Interviewer: The surface in question is mostly loops, with a few helix and strand residues beside them. It mixes charged side chains with exposed aromatic and aliphatic ones. It belongs to the peptidase M15C domain-containing protein from Granulicella aggregans, and the binder is a small helical protein.

Target sequence: MDPRSETALSSVCPEFATKVRAASDALNADGTFILVVSGLRSADEQNALYAQGRTTTGKIVTNAKAGQSMHNYGLAADIVPYTTGNSGQVNWNASTPQFQHMVAAMKAQGLEWGGDWKGSLGDFDHFQLTELPASPSIAMRTDYGAGPADLSAIWDKATTGAYAV

Starting binder: MDEELLENILELMKEYGFSKEQIEKAKEIFIKVAKKYGKSYKDFYFNFMNKFSKEIGVDESDLALLAVSIIKDIIKEYYEEQQ

Modelled complex:
Amino acid sequence: MDPRSETALSSVCPEFATKVRAASDALNADGTFILVVSGLRSADEQNALYAQGRTTTGKIVTNAKAGQSMHNYGLAADIVPYTTGNSGQVNWNASTPQFQHMVAAMKAQGLEWGGDWKGSLGDFDHFQLTELPASPSIAMRTDYGAGPADLSAIWDKATTGAYAV
Amino acid sequence: MDEELLENILELMKEYGFSKEQIEKAKEIFIKVAKKYGKSYKDFYFNFMNKFSKEIGVDESDLALLAVSIIKDIIKEYYEEQQ
Repeated sequence: MDPRSETALSSVCPEFATKVRAASDALNADGTFILVVSGLRSADEQNALYAQGRTTTGKIVTNAKAGQSMHNYGLAADIVPYTTGNSGQVNWNASTPQFQHMVAAMKAQGLEWGGDWKGSLGDFDHFQLTELPASPSIAMRTDYGAGPADLSAIWDKATTGAYAV
Repeated sequence: MDEELLENILELMKEYGFSKEQIEKAKEIFIKVAKKYGKSYKDFYFNFMNKFSKEIGVDESDLALLAVSIIKDIIKEYYEEQQ
């Protein structure tokens, strides 16, 4: 797996990382390789993005504060396949057979794909643990609180179905 | 033309320290893709992200990878506001 992908997975929920790595291993066996574009986004990073166009210069780029993105919880990742080999150009087009092959491998590990979400435009590179809402629930935001001390308690709840919808 | 979306992307690239050459290239890509595909979220998203990541070189730095992850969210947020 690309070193940047390993770095991204080192900061997310261990059970989630294990499932992504298992999907990657299955994909690598037939010559498909993935790039984890993003994993955990810290409260500070999210709040800095939120501040843009509000209390800092620039244009508004997000309406999500810290705790309002699944990426703040280390329970989701953005993932795309390489067009060929394990480096160079990546493929963002979810309508292609290659991309769908990656999606199938992730689902085989029990991961949920944002491209399946009905009633939305779709989040085509987004994968997360199952039995979680598409966006952080009130319960999740309550447990996230005013900022991150430690995500391990949230991960314990996520992996035992406590946030299931 | 979705000038607000373009400005958001270019301001993010400036904040992340992309060169003037890279920013101008992103602007060129955006204008071409938006002119042809701007009415469809999926068509714009797939074409812009493929072309942007290829031309700006997402494989060349961790900075580029982080920027790409935020830019795709900016695009999605923009089109959701158009719903």

How does the binder cover that surface?

Designer: Helix 3 lies over the target's Trp92, Asn93, Ala94, Leu121 and Phe124. Helix 4 brings Lys72 to Asp78, Asp123 and Asp125, and Asp73 to Arg41. Helix 1 runs along Lys59 and Ile60, and the binder's loop at 58 and 59 meets Arg4 and Gly88. All of this, structures and binding effects alike, is computational inference, not observation.

Interviewer: The first step pairs tyrosine 41 to isoleucine with phenylalanine 46 to histidine. What is at stake?

Designer: Both sit on helix 3. Tyr41 packs against the target's Leu121 and Phe124, and its side chain hydrogen-bonds to the backbone of Gly122. Phe46 packs on Asn93, Ala94 and Phe124. With both mutations, predicted affinity is far lower, and the starting design remains the parent. The model gives no dependable placement for the variant, so its new contacts can't be read. A likely factor is the loss of two aromatic side chains from a partly aromatic surface.

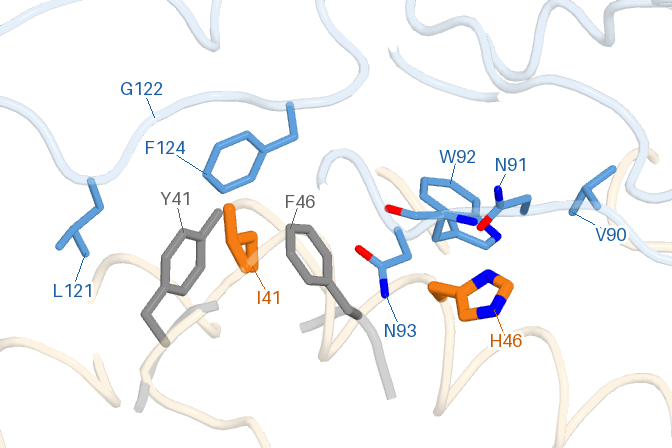
Tyrosine 41 to isoleucine and phenylalanine 46 to histidine, laid onto the earlier pose near target Trp92, Asn93, Leu121, Gly122 and Phe124 (old side chains gray, new ones orange, target residues blue). Here and below, any dashes link polar atoms that lie close in one sampled model; the discussion ignores those that don't recur across predictions.

Interviewer: Next come valine 68 to alanine and isoleucine 70 to valine, both on helix 4.

Designer: In the parent, Val68 packs on the target's Trp92 and Ile70 on its Leu49. Predicted affinity increases, and the double mutant becomes the parent. Both smaller residues keep their contacts, while binder Tyr45 gains a hydrogen bond to Asp125 and Glu77 gains one to Thr62. Perhaps the trimmed side chains simply fit more easily, but the two mutations can't be credited separately.

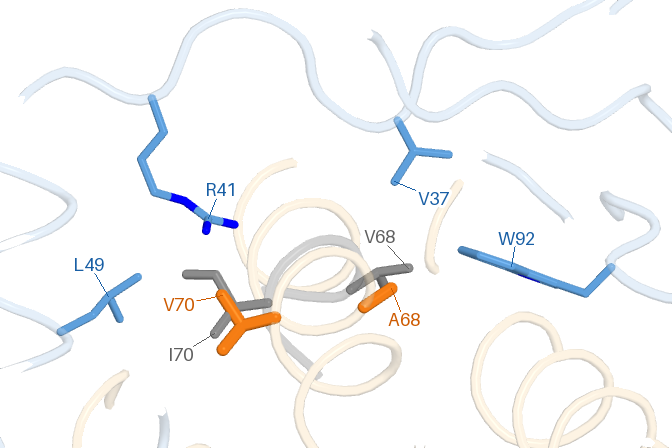
Valine 68 to alanine and isoleucine 70 to valine, with target Val37, Arg41, Leu49 and Trp92.

Interviewer: What about valine 58 to leucine, on its own?

Designer: Val58 is in the loop before helix 4, where its backbone hydrogen-bonds to Arg4 of the target. Predicted affinity is essentially unchanged, so the parent stays. Leu58 makes the same backbone bond, which probably explains why the side chain matters little here.

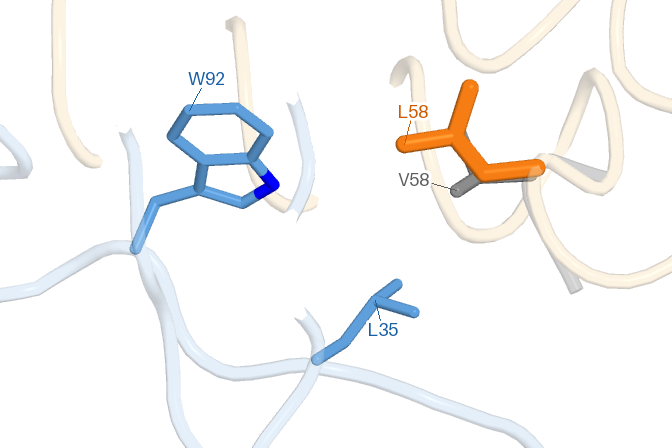
Valine 58 to leucine, with target Leu35 and Trp92.

Interviewer: Then glutamate 11 to serine, also alone.

Designer: Glu11, on helix 1, packs against the target's Lys59. With serine, predicted affinity is higher, and this variant is the new parent. Ser11 still packs on Lys59 and adds a side-chain hydrogen bond to that residue's backbone. Nearby, Glu15 gains a hydrogen bond to Thr57. A short polar side chain seems to suit this exposed backbone.

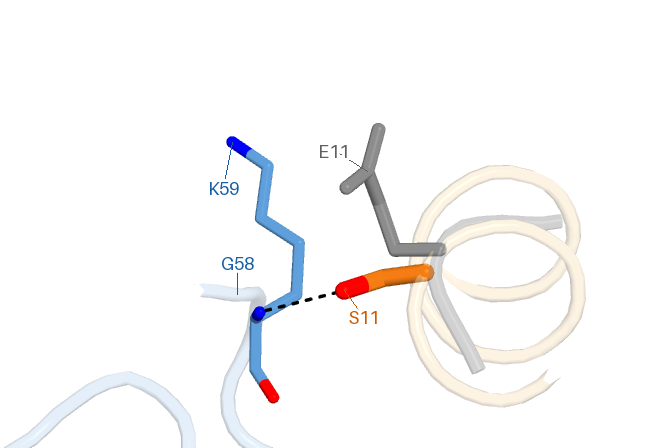
Glutamate 11 to serine, with target Gly58 and Lys59.

Interviewer: The following step joins aspartate 59 to histidine with valine 70 to isoleucine.

Designer: Asp59 is a busy loop residue. It forms a salt bridge and a backbone hydrogen bond with Arg4, bonds to Tyr82 and the backbone of Gly88, and packs on Ser87 and Gly88, though the target's Asp2 is an unfavorable like charge nearby. Val70 packs on Leu49. Predicted affinity decreases, and the parent is kept. His59 packs on Gly88 and Gln89 but loses both links to Arg4, while Ile70 still reaches Leu49. Losing the negative charge opposite Arg4 may contribute, though the pair leaves that unproven.

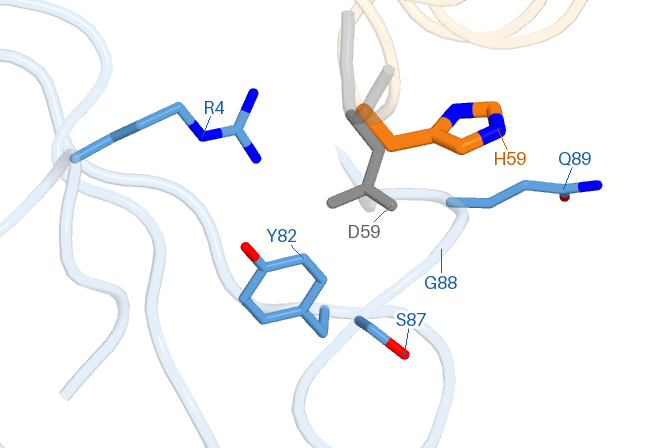
Aspartate 59 to histidine, with target Arg4, Tyr82, Ser87, Gly88 and Gln89.

Interviewer: Suppose aspartate 59 becomes valine while glutamate 15 becomes aspartate?

Designer: Glu15 packs on the target's Gln52 and Thr57 and hydrogen-bonds to Thr57; Asp59 has the contacts just described. This time predicted affinity holds level, and the parent doesn't change. Asp15 bonds to Gln52 instead. Val59 keeps the backbone bond to Arg4 and packs on Tyr82, Ser87, Gly88 and Gln89, while binder Asp62 picks up a salt bridge with Arg4. That new bridge may offset the one lost at 59.

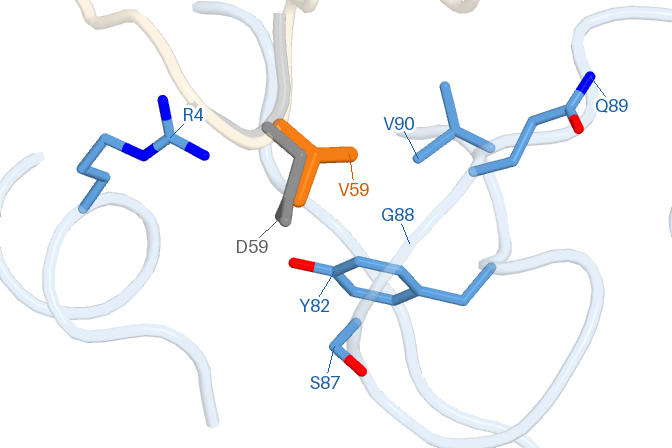
Aspartate 59 to valine, with target Arg4, Tyr82, Ser87, Gly88, Gln89 and Val90.

Interviewer: Leucine 12 to valine looks like a mild mutation.

Designer: Leu12, on helix 1, makes only slight contact with the target's Leu49, Gln52 and Val61. Even so, predicted affinity is lower, and the parent stands. Val12 actually packs on Val61, so the local contact doesn't explain the result. Elsewhere, Glu15 loses its bond to Thr57 and Val58 its backbone bond to Arg4, which may be part of the cost.

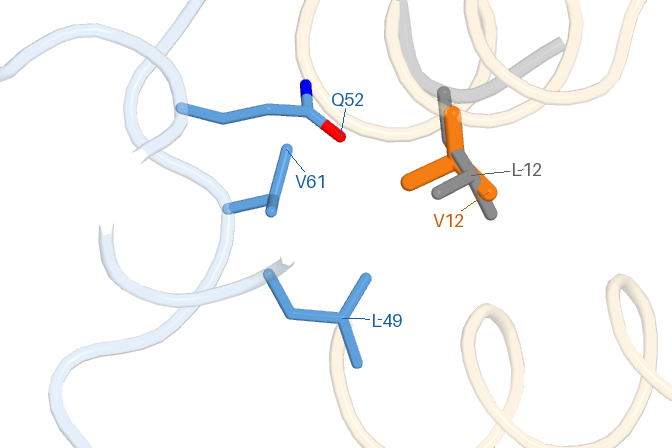
Leucine 12 to valine, with target Leu49, Gln52 and Val61.

Interviewer: Now aspartate 59 to leucine, together with isoleucine 71 to valine.

Designer: Asp59 still has its salt bridge to Arg4, and Ile71 has no steady contact with the target. The pair lowers predicted affinity and isn't carried forward. Leu59 keeps the backbone bond to Arg4 and packs on Leu35, Tyr82, Ser87 and Gly88, but can't replace the salt bridge. Binder Tyr45 also loses its contacts with Trp92 and Asp125. Which mutation is responsible stays open.

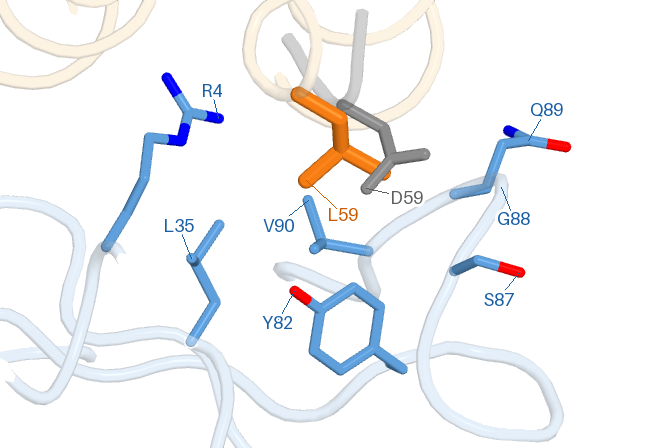
Aspartate 59 to leucine, with target Arg4, Leu35, Tyr82, Ser87, Gly88, Gln89 and Val90.

Interviewer: Histidine returns at 59, now with asparagine 50 to isoleucine.

Designer: Asn50, on helix 3, packs on the target's Trp92, and its side chain hydrogen-bonds to that residue's backbone. Asp59 is as before. Again predicted affinity drops, and the parent survives. Ile50 still packs on Trp92 but has no polar group for the hydrogen bond, a plausible reason for some of the loss. His59 keeps the backbone bond to Arg4 without the salt bridge.

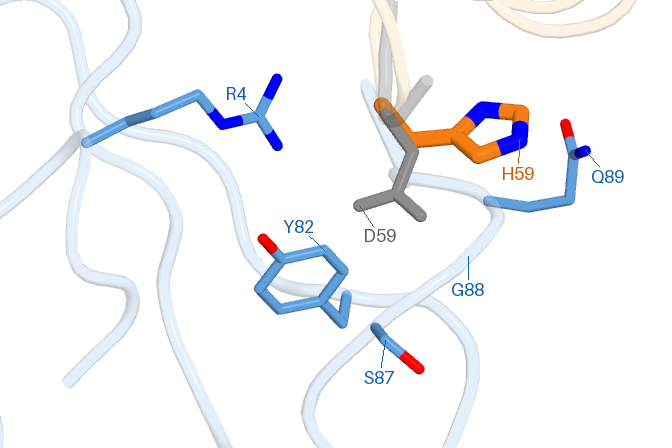
Aspartate 59 to histidine, with target Arg4, Tyr82, Ser87, Gly88 and Gln89.

Interviewer: And asparagine 50 to serine, with glutamate 15 to histidine?

Designer: Here Asn50's grip on Trp92 and Glu15's contacts with Gln52 and Thr57 are both in play. The result is a decrease in predicted affinity, with no change of parent. Ser50 makes only faint contact with Trp92, and His15 packs on Gln52 but no longer meets Thr57. Serine may be too short to do asparagine's job, though histidine may share the blame.

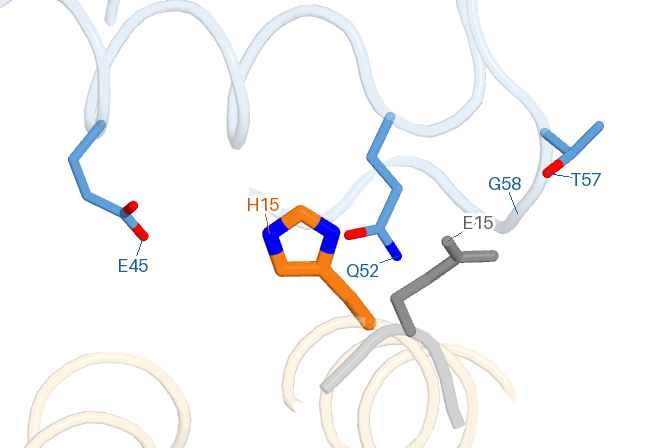
Glutamate 15 to histidine, with target Glu45, Gln52, Thr57 and Gly58.

Interviewer: Next, aspartate 59 to tyrosine and glutamate 80 to isoleucine.

Designer: Glu80, on helix 4, packs on the target's Leu121; Asp59 is still the Arg4 partner. Predicted affinity comes out lower, and the parent remains. Ile80 keeps its contact. Tyr59 retains the backbone bond to Arg4 and packs on Gly88 and Gln89, but the salt bridge goes, as does the one between binder Asp73 and Arg41. Lost charge pairing is a reasonable inference, not an isolated cause.

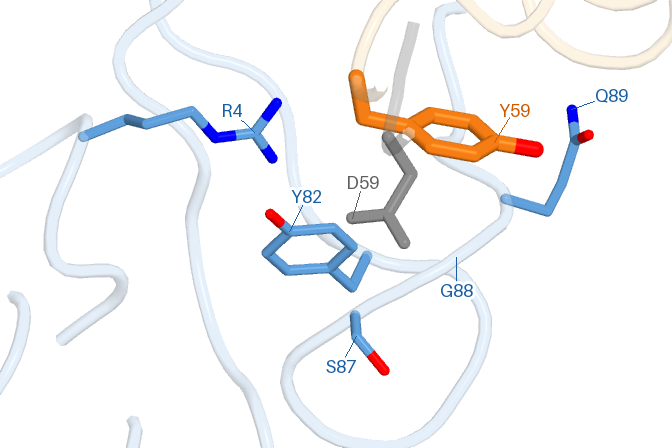
Aspartate 59 to tyrosine, with target Arg4, Tyr82, Ser87, Gly88 and Gln89.

Interviewer: Helix 4 again: alanine 68 to glycine and aspartate 73 to asparagine.

Designer: Ala68 packs on Trp92. Asp73 forms a salt bridge with the target's Arg41, despite Asp123 being a like charge nearby. Predicted affinity falls a long way, so the parent is unchanged. Gly68 hardly meets Trp92, and Asn73 has no steady target contact. Neutral asparagine can't form the salt bridge, which probably hurts, but the share owed to glycine is unknown.

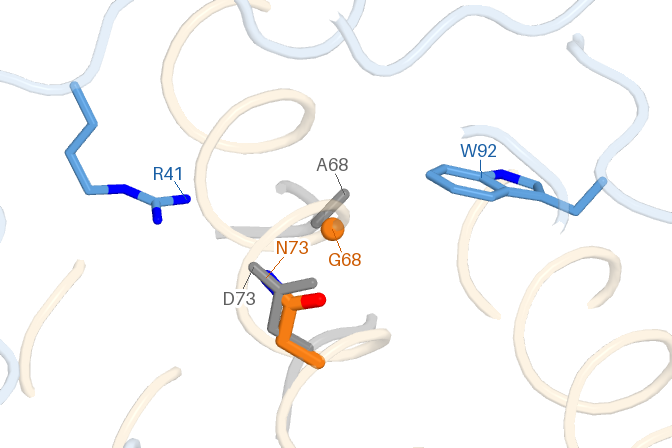
Alanine 68 to glycine and aspartate 73 to asparagine, with target Arg41 and Trp92.

Interviewer: Leucine comes back at 59, this time beside asparagine 8 to methionine.

Designer: Asn8, on helix 1, hydrogen-bonds through its side chain to the backbone of the target's Ile60. Asp59 holds Arg4, Tyr82 and Gly88. Predicted affinity is higher, and this pair defines the new parent. Met8 packs on Val61, while Leu59 packs on Tyr82, Gly88, Gln89 and Val90 and keeps the backbone bond to Arg4. Added hydrophobic contact may outweigh the lost polar bonds. Since leucine 59 fares worse beside valine 71, it can't take the credit alone.

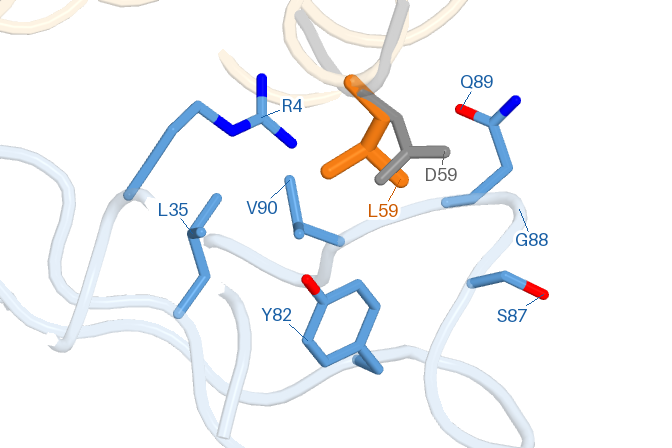
Aspartate 59 to leucine, with target Arg4, Leu35, Tyr82, Ser87, Gly88, Gln89 and Val90.

Interviewer: What follows from glutamate 15 to threonine with glutamine 83 to glutamate?

Designer: Glu15 packs on Gln52 and Thr57 and bonds to Thr57; Gln83, near the binder's end, only grazes Leu121. Predicted affinity decreases, and the parent holds. Thr15 bonds to Gln52 but loses Thr57, perhaps because it is shorter. Glu83 touches Leu121 as faintly as glutamine does.

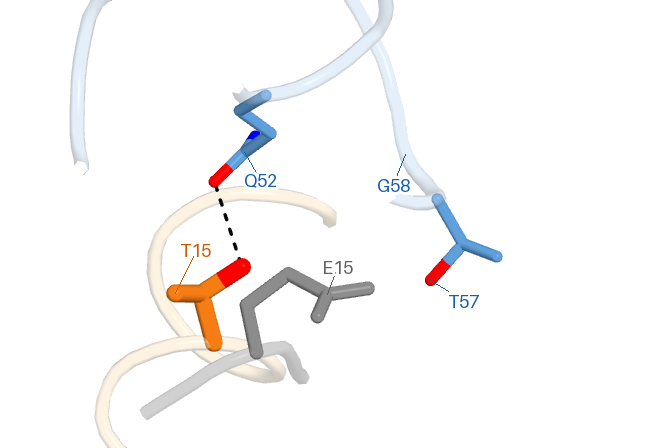
Glutamate 15 to threonine, with target Gln52, Thr57 and Gly58.

Interviewer: Valine 70 to alanine stands alone.

Designer: Val70 packs on the target's Leu49. Without it, predicted affinity is much lower, and the parent stays put. Ala70 loses Leu49 and makes only marginal contact with Arg41. The likely reason is size: alanine is too small to fill the space.

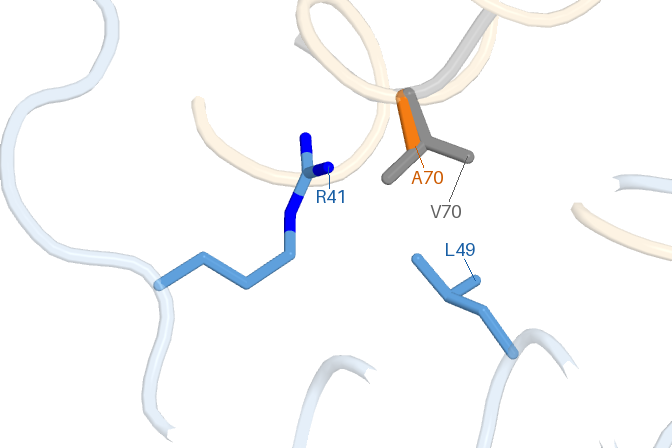
Valine 70 to alanine, with target Arg41 and Leu49.

Interviewer: Then aspartate 62 to glutamine and isoleucine 74 to tyrosine.

Designer: Both are on helix 4. Asp62 lightly touches Arg4, and Ile74 packs on Val61. This pair brings a large decrease in predicted affinity and is dropped. Gln62 has no steady target contact, yet Tyr74 still packs on Val61, so the local contacts don't account for the size of the fall. Tyrosine's extra bulk may disturb the fit, since contacts at Glu15, Tyr45 and Val58 are lost.

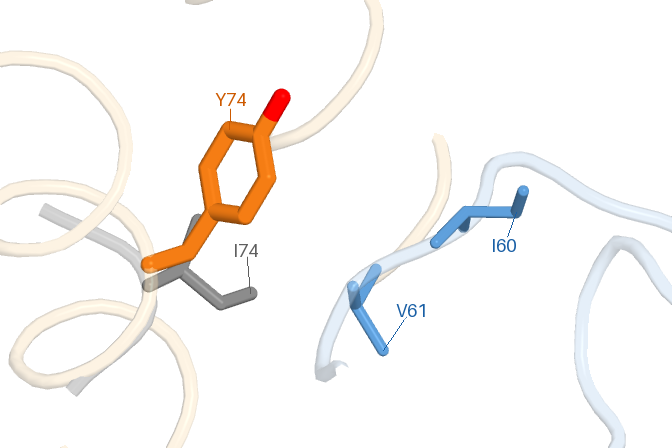
Isoleucine 74 to tyrosine, with target Ile60 and Val61.

Interviewer: Glutamate 15 to lysine, with methionine 49 to leucine?

Designer: Glu15 has its bond to Thr57, and the binder's Met49 packs on Trp92. Predicted affinity is lower, and the parent is retained. Lys15 packs on Gln52 and bonds to Thr56 instead of Thr57, while the binder's new Leu49 still packs on Trp92. The reversed charge at 15 may be unwelcome, but the pairing prevents a firm verdict.

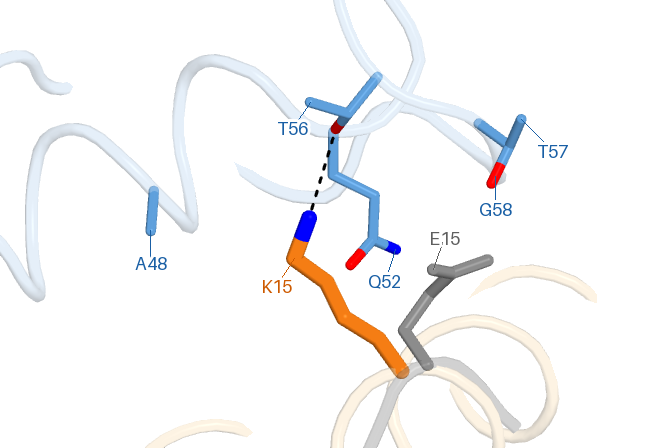
Glutamate 15 to lysine, with target Ala48, Gln52, Thr56, Thr57 and Gly58.

Interviewer: And phenylalanine 46 to asparagine with leucine 59 to glutamate?

Designer: Phe46 packs on Asn93, Ala94 and Phe124; Leu59 packs on Tyr82, Gly88, Gln89 and Val90. Predicted affinity decreases, and the parent stays. Asn46 bonds to and packs on Asn93 but leaves Ala94 and Phe124. Glu59 keeps the backbone bond to Arg4, forms no salt bridge with it, and packs only on Gly88. Less hydrophobic contact is the probable cost.

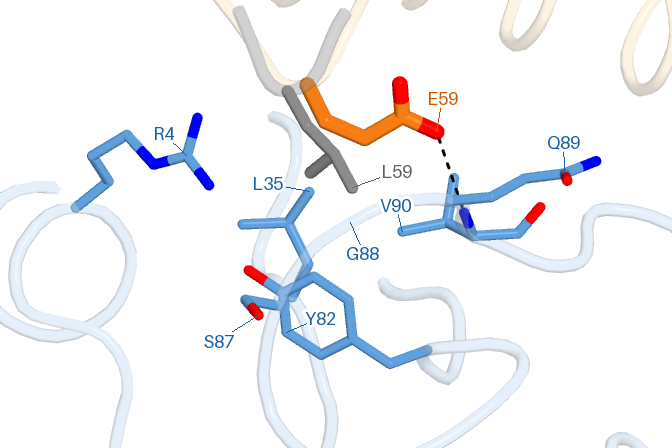
Leucine 59 to glutamate, with target Arg4, Leu35, Tyr82, Ser87, Gly88, Gln89 and Val90.

Interviewer: Which design stands at the end?

Designer: The parent from the step with methionine 8 and leucine 59. It also carries serine 11, alanine 68 and valine 70, and its predicted affinity is far higher than the starting design's.

Final binder: MDEELLEMILSLMKEYGFSKEQIEKAKEIFIKVAKKYGKSYKDFYFNFMNKFSKEIGVLESDLALLAASVIKDIIKEYYEEQQ

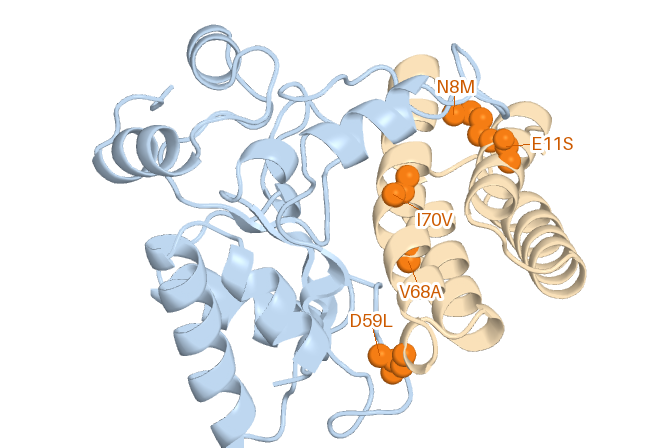
The whole final complex, with the target in pale blue, the binder in pale orange and the side chains that differ from the start as orange spheres.

Interviewer: So what does this target want from a binder?

Designer: The predictions favor an aromatic helix 3: Tyr41 and Phe46 against Leu121, Phe124 and Asn93, with Asn50 bonding to the backbone of Trp92. Each replacement tried there lowers predicted affinity, though always alongside another mutation.

On helix 4, position 70 wants a mid-sized aliphatic residue against Leu49. Valine serves well and alanine alone is clearly too small, while the case against isoleucine is less certain. Position 68 favors alanine, with glycine doubtful. Asp73 is worth keeping opposite Arg41, as is Lys72 among the aspartates, although no mutation tests Lys72.

On helix 1, serine at 11 is the clearest gain, because it is tested alone. Leucine at 12 is better left in place, and glutamate at 15 is the safest choice: aspartate is tolerated in one pairing, while histidine, threonine and lysine all appear in weaker ones. Methionine at 8 looks useful against Val61, but is tested only with leucine 59.

Position 59 depends on its partners. Leucine succeeds in one pairing and fails in another, valine breaks even, and histidine, tyrosine and glutamate appear only in losing pairs. What to avoid, then, is shrinking the contact with Leu49, stripping aromatics from helix 3, or giving up a charge pair without gaining contact elsewhere.